# Minibinder substitutions against Triparma kinesin light chain

Target, kinesin light chain from Triparma: MGYNELRSCKGKRGRVRNRLHVREAFGEENVVTLNTLNQLGCRLQENGELEESRKVKERCLAGQERVLGEDHKDTLATVMNLGAVYHELEDYEKALEYYERALKGYEKTLGRTHPSTLDTVMNIATVYMDGLKDFGKAE

Starting minibinder: QEKLLPFTSAEDRKAFAKGAKDSPEMKELVKVAKKLKKVKKKKKKAEEEEDEEELEELEEEEAELYDQLWEAYVDLQKEMIKILNQ

All structures and effects described here come from comparing computed predictions, not from measurements.

## Contacts from the second and third binder helices

Step 1 puts asparagine in place of the binder's Met26 and phenylalanine in place of Tyr66, and is predicted to impair binding severely. In the template, meaning the best design so far, Met26 rests on target Tyr128 and Leu132, and Tyr66 on target Leu118. The variant cannot be placed reliably. A short polar amide may suit that greasy patch poorly, though neither substitution is tested alone.

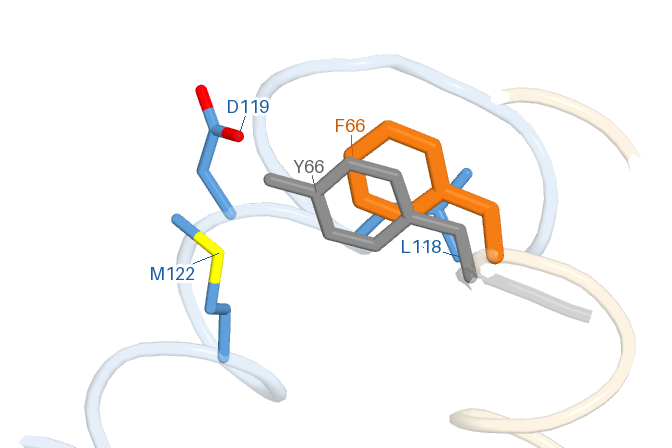
Phenylalanine in place of Tyr66 near target Leu118, Asp119 and Met122, with the old side chain gray, the new one orange and target residues blue. These views use one predicted model apiece and draw its polar contacts as dashes; a bond that most other predictions lack is treated as absent in the text.

Step 2 tries phenylalanine in place of Leu4, serine in place of Ala33, asparagine in place of Asp67 and arginine in place of Leu69. The predicted loss is large, with no dependable binding geometry. In the template, Leu4 touches target Leu103, Asp67 pairs with target Arg112, and Leu69 covers target Val121 and Met122. Pushing a charge against those last two nonpolar residues is one plausible cost.

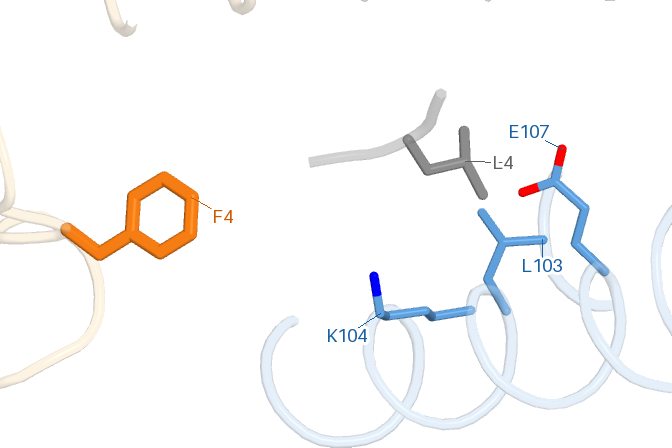
Phenylalanine in place of Leu4, overlaid on the template's pose near target Leu103, Lys104 and Glu107.

With tryptophan in place of Leu69 and lysine in place of Trp70, step 3 is far less likely to bind, by the model. Trp70 ordinarily spreads across target Glu107, Arg112, Thr117 and Val121. The variant's position is uncertain, but lysine probably cannot replace that broad ring, and tryptophan may crowd position 69.

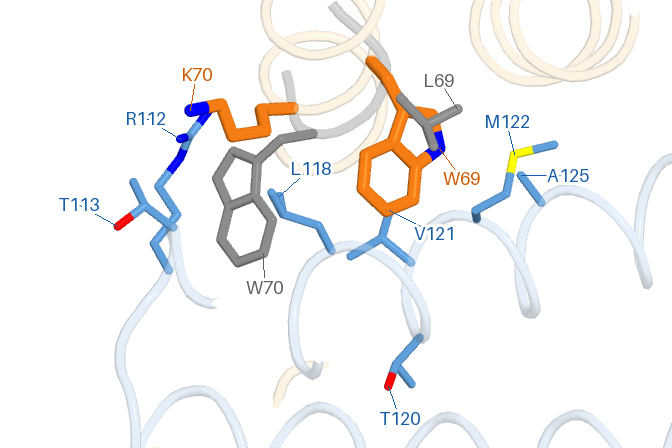
Lysine in place of Trp70 and tryptophan in place of Leu69, overlaid on the template's pose near target Arg112, Val121 and Met122.

## The amino-terminal region and the patch around target Tyr128

Step 4 brings isoleucine in place of Phe7 and aspartate in place of Ala17, for a predicted gain. Both positions actually lose packing, against target Glu100 and Phe135 respectively. Elsewhere, binder Arg13 switches its salt bridge from target Glu100 to Glu93, Phe16 reaches target Phe135, and Leu29 meets target Tyr128. The benefit may therefore come from a resettling of the interface. This variant becomes the template.

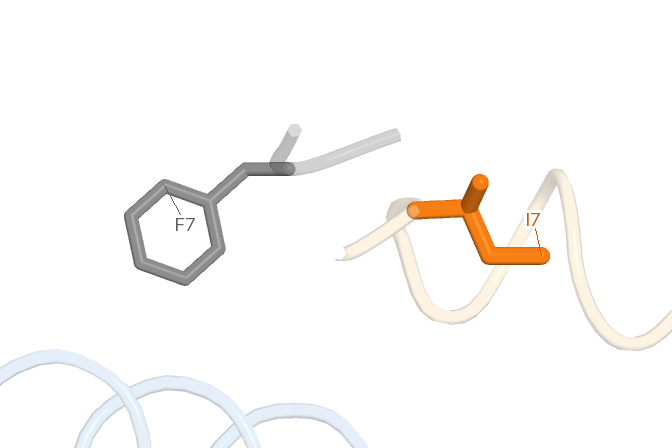
Isoleucine in place of Phe7, with the previous binder overlaid on the new pose.

In step 5, serine in place of Gln1, leucine in place of Val30, methionine in place of Gln77 and arginine in place of Lys82 are together expected to help. Leu30 keeps valine's contact with target Met129 and extends to Tyr128, so its longer nonpolar reach is a possible contributor. Position 77 still only grazes target Tyr128, while positions 1 and 82 make no lasting contact. All four substitutions carry forward.

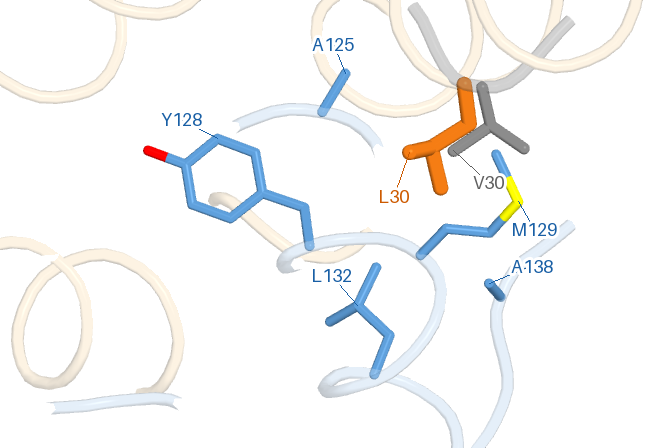
Leucine in place of Val30, near target Ala125, Tyr128, Met129 and Leu132.

## The aromatic contacts and their surroundings

Step 6, valine in place of Met26 and arginine in place of Trp70, is predicted to weaken binding greatly. No convincing complex emerges. Valine may be too short to span target Tyr128 and Leu132 as methionine does. Arginine could in principle pair with target Glu107, but it gives up tryptophan's nonpolar face and brings positive charge toward target Arg112.

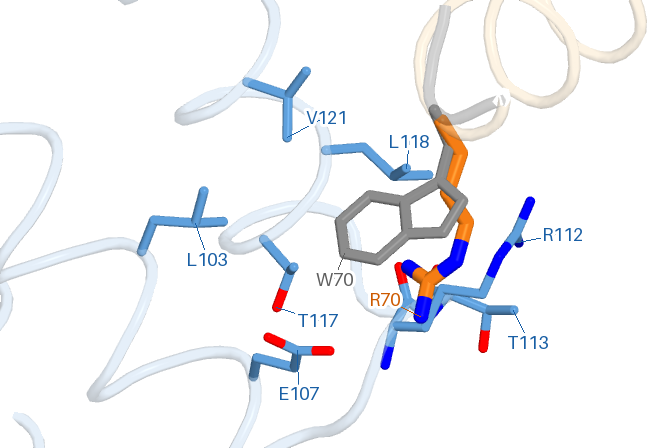
Arginine in place of Trp70, overlaid on the template's pose near target Glu107, Arg112 and Val121.

Step 7 combines valine in place of Ser9, methionine in place of Ala10, leucine in place of Asp22 and asparagine in place of Tyr73. It is expected to hurt badly, and leaves the docking unresolved. In the template, Ser9 lies against target Leu96 and Glu97, while Ala10 and Asp22 make little or no contact. Tyr73 covers target Leu103, Val121 and Ile124, a hydrophobic surface that asparagine probably cannot fill.

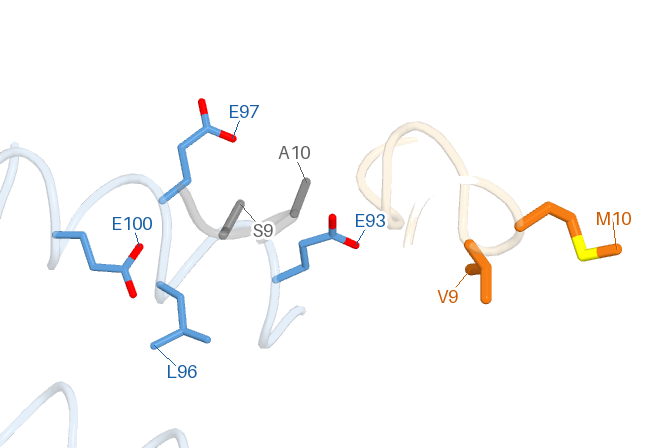
Valine in place of Ser9 and methionine in place of Ala10, overlaid on the template's pose near target Glu93, Leu96, Glu97 and Glu100.

Threonine in place of Pro6, tryptophan in place of Met26, alanine in place of Asp67 and arginine in place of Tyr73 give step 8 a large predicted loss. In the template, Pro6 touches target Lys104, and Asp67 only brushes target Arg112. The new contacts cannot be trusted, but charge on the nonpolar surface beneath position 73 and excess bulk at 26 are reasonable suspects.

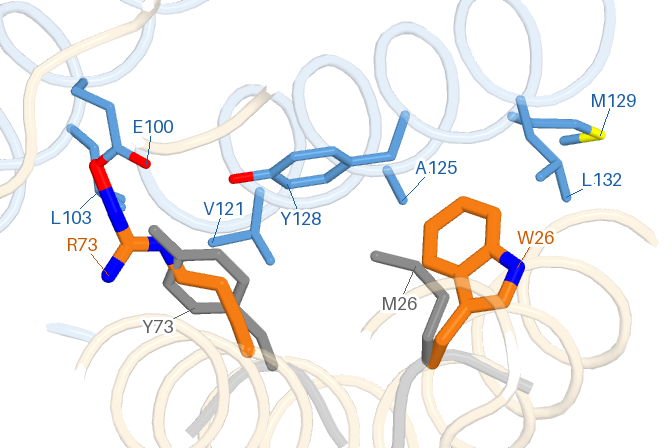
Arginine in place of Tyr73 and tryptophan in place of Met26, near target Leu103, Val121, Tyr128 and Leu132.

Step 9 uses glutamate in place of Asp12, tyrosine in place of Phe16, methionine in place of Leu30 and valine in place of Leu69, and is predicted to impair binding sharply. Glu12 leaves target Leu96 and hydrogen-bonds to Tyr128, while staying near the like charge of target Glu100. Tyr16 loses target Leu132, Met30 trades target Tyr128 for Leu132, and Val69 no longer reaches target Met122. This disturbed packing seems to outweigh a new salt bridge from binder Lys40 to target Asp119.

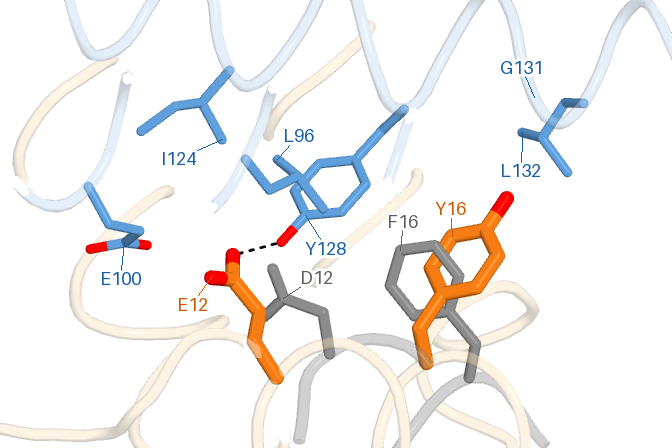
Glutamate in place of Asp12 and tyrosine in place of Phe16, near target Leu96, Glu100, Tyr128 and Leu132.

## Along and around the target helix from Val121 to Met129

Step 10 introduces glycine in place of Lys21, phenylalanine in place of Leu29, methionine in place of Lys37 and glycine in place of Tyr66. The set is predicted to strengthen binding. Phe29 keeps target Ala125 and Tyr128 and adds Val121, while Met37 keeps target Met122 and adds Met129. Binder Lys40 also pairs with target Asp119. Wider coverage of this helix may offset the packing that Gly21 and Gly66 largely give up at target Leu132 and Leu118. All four enter the template.

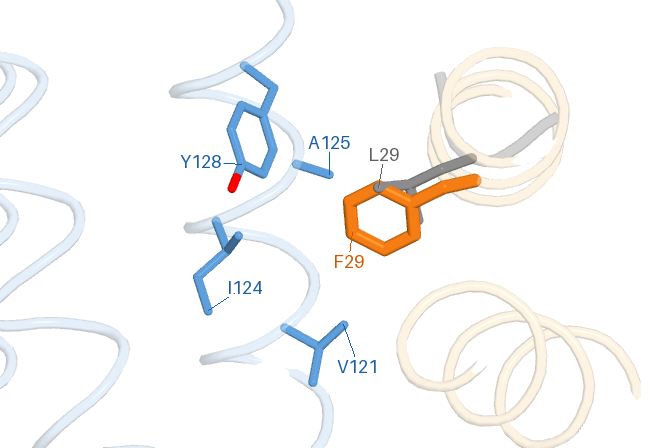
Phenylalanine in place of Leu29, near target Val121, Ile124, Ala125 and Tyr128.

Step 11 has leucine in place of Ile7, isoleucine in place of Ala15, asparagine in place of Asp17 and leucine in place of Met37, and is less likely to bind, by the model. Leu37 retains target Met122 and Met129, and positions 7 and 15 stay peripheral. Asn17 even gains a hydrogen bond to target Tyr128 and contact with Phe135. The contacts do not explain this loss.

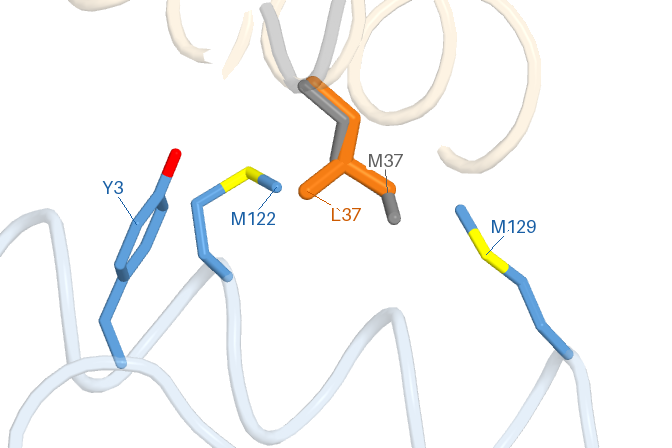
Leucine in place of Met37, near target Tyr3, Met122 and Met129.

Arginine in place of Asp17 and glutamate in place of Trp70 make up step 12, a large predicted loss without a credible docked arrangement. Asp17 has no stable target contact to lose, whereas Trp70 lies across target Glu107, Arg112 and Val121. Variants with either charge at position 70 fare poorly, suggesting that the site favors a broad ring over a potential salt bridge.

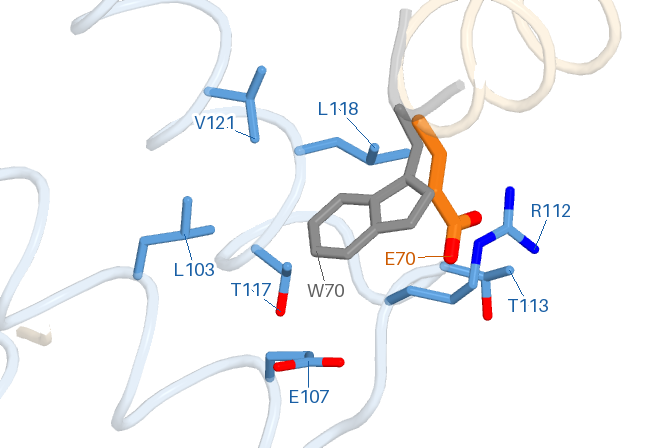
Glutamate in place of Trp70, overlaid on the template's pose near target Glu107, Arg112 and Val121.

Step 13 puts alanine in place of Leu30, glutamate in place of both Lys34 and Leu36, and isoleucine in place of Leu76. It is expected to hurt greatly, and the binder's placement becomes unreliable. The four original side chains together cover target Met122, Ala125, Tyr128 and Met129. Shrinking one and making two acidic probably strips hydrocarbon from a surface that offers no compensating positive charge.

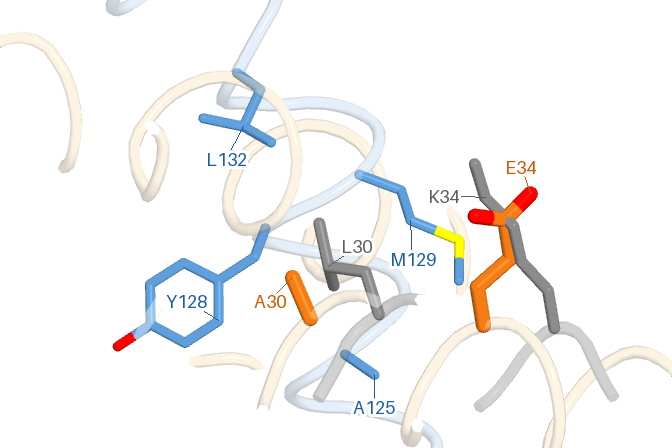
Alanine in place of Leu30 and glutamate in place of Lys34, overlaid on the template's pose near target Ala125, Tyr128 and Met129.

For step 14, tryptophan in place of Leu4, phenylalanine in place of Asp17, leucine in place of Ala33 and lysine in place of Met80 are predicted to weaken binding severely. In the template, Ala33 skims target Met122, Ala125 and Met129, so leucine may lack room. Lysine also puts charge where Met80 meets target Tyr128. Without a reliable complex, both explanations remain tentative.

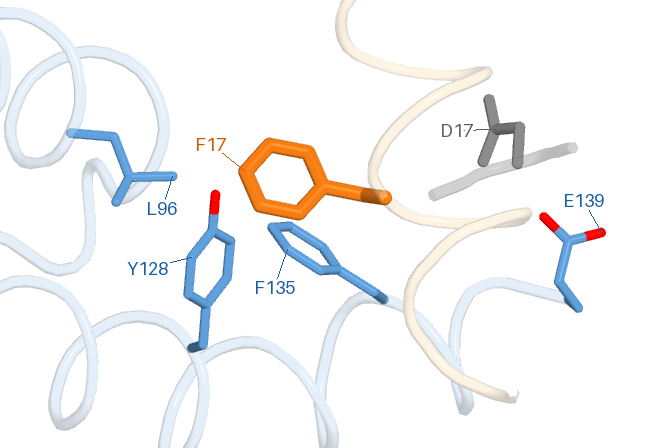
Phenylalanine in place of Asp17, overlaid on the template's pose near target Leu96, Tyr128, Phe135 and Glu139.

## The face of the first binder helix

Step 15, histidine in place of Asp12 and isoleucine in place of Leu69, yields a predicted loss. His12 removes a like-charge pairing with target Glu100, touches Leu96, and hydrogen-bonds to Glu100 and Tyr128, all seemingly favorable. Ile69, however, keeps target Val121 but loses Met122, just as valine does. Side chains that branch next to the backbone may fit position 69 poorly, although no step isolates this.

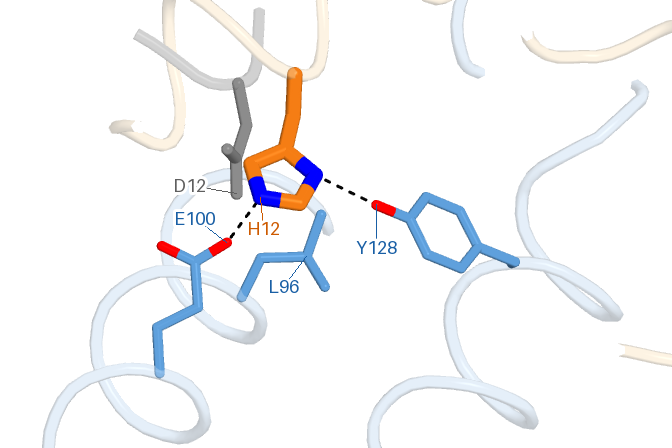
Histidine in place of Asp12, near target Leu96, Glu100 and Tyr128.

In step 16, aspartate in place of Ser9 and histidine in place of Phe16 are predicted to impair binding. Ser9 hydrogen-bonds to the backbone of target Glu93, and Phe16 nestles against target Leu132 and Phe135. Neither replacement holds a contact, and binder Asp12 loses its hydrogen bond to target Tyr128. The acidic surface may repel aspartate, and histidine may be too polar for the hydrophobic patch.

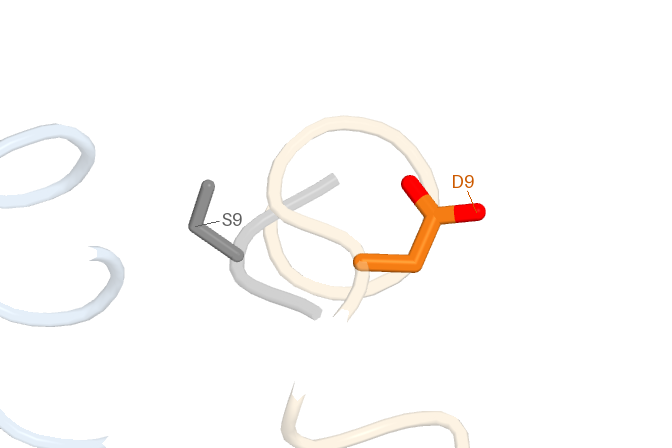
Aspartate in place of Ser9, with the previous binder overlaid on the new pose.

## The whole interface

The best design carries the substitutions of steps 4, 5 and 10 and is predicted to bind far better than the starting minibinder.

Final sequence: SEKLLPITSAEDRKAFDKGAGDSPEMKEFLKVAKKLMKVKKKKKKAEEEEDEEELEELEEEEAELGDQLWEAYVDLMKEMIRILNQ

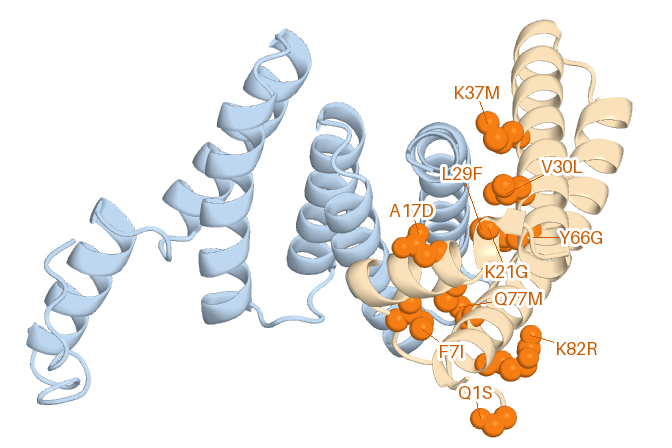
The final complex, with the target pale blue, the binder pale orange and side chains that differ from the start as orange spheres.

The predictions favor broad hydrophobic coverage of target Val121, Met122, Ala125, Tyr128 and Met129. The binder supplies it with an aromatic ring at 29, methionines at 26, 37 and 80, and leucines at 30, 36, 69 and 76. Large aromatics at 70 and 73 extend the coverage toward target Arg112 and Leu103, and Phe16 covers target Leu132 and Phe135. At the edges, binder Ser9 offers a hydrogen bond, while Arg13 and Lys40 pair with target Glu93 and Asp119.

The predictions disfavor charged or small polar residues in this core, replacements for Met26 or Leu69, more polar rings at 16, and an acid at 9. Since every step changes several residues, these preferences are inferences from combinations.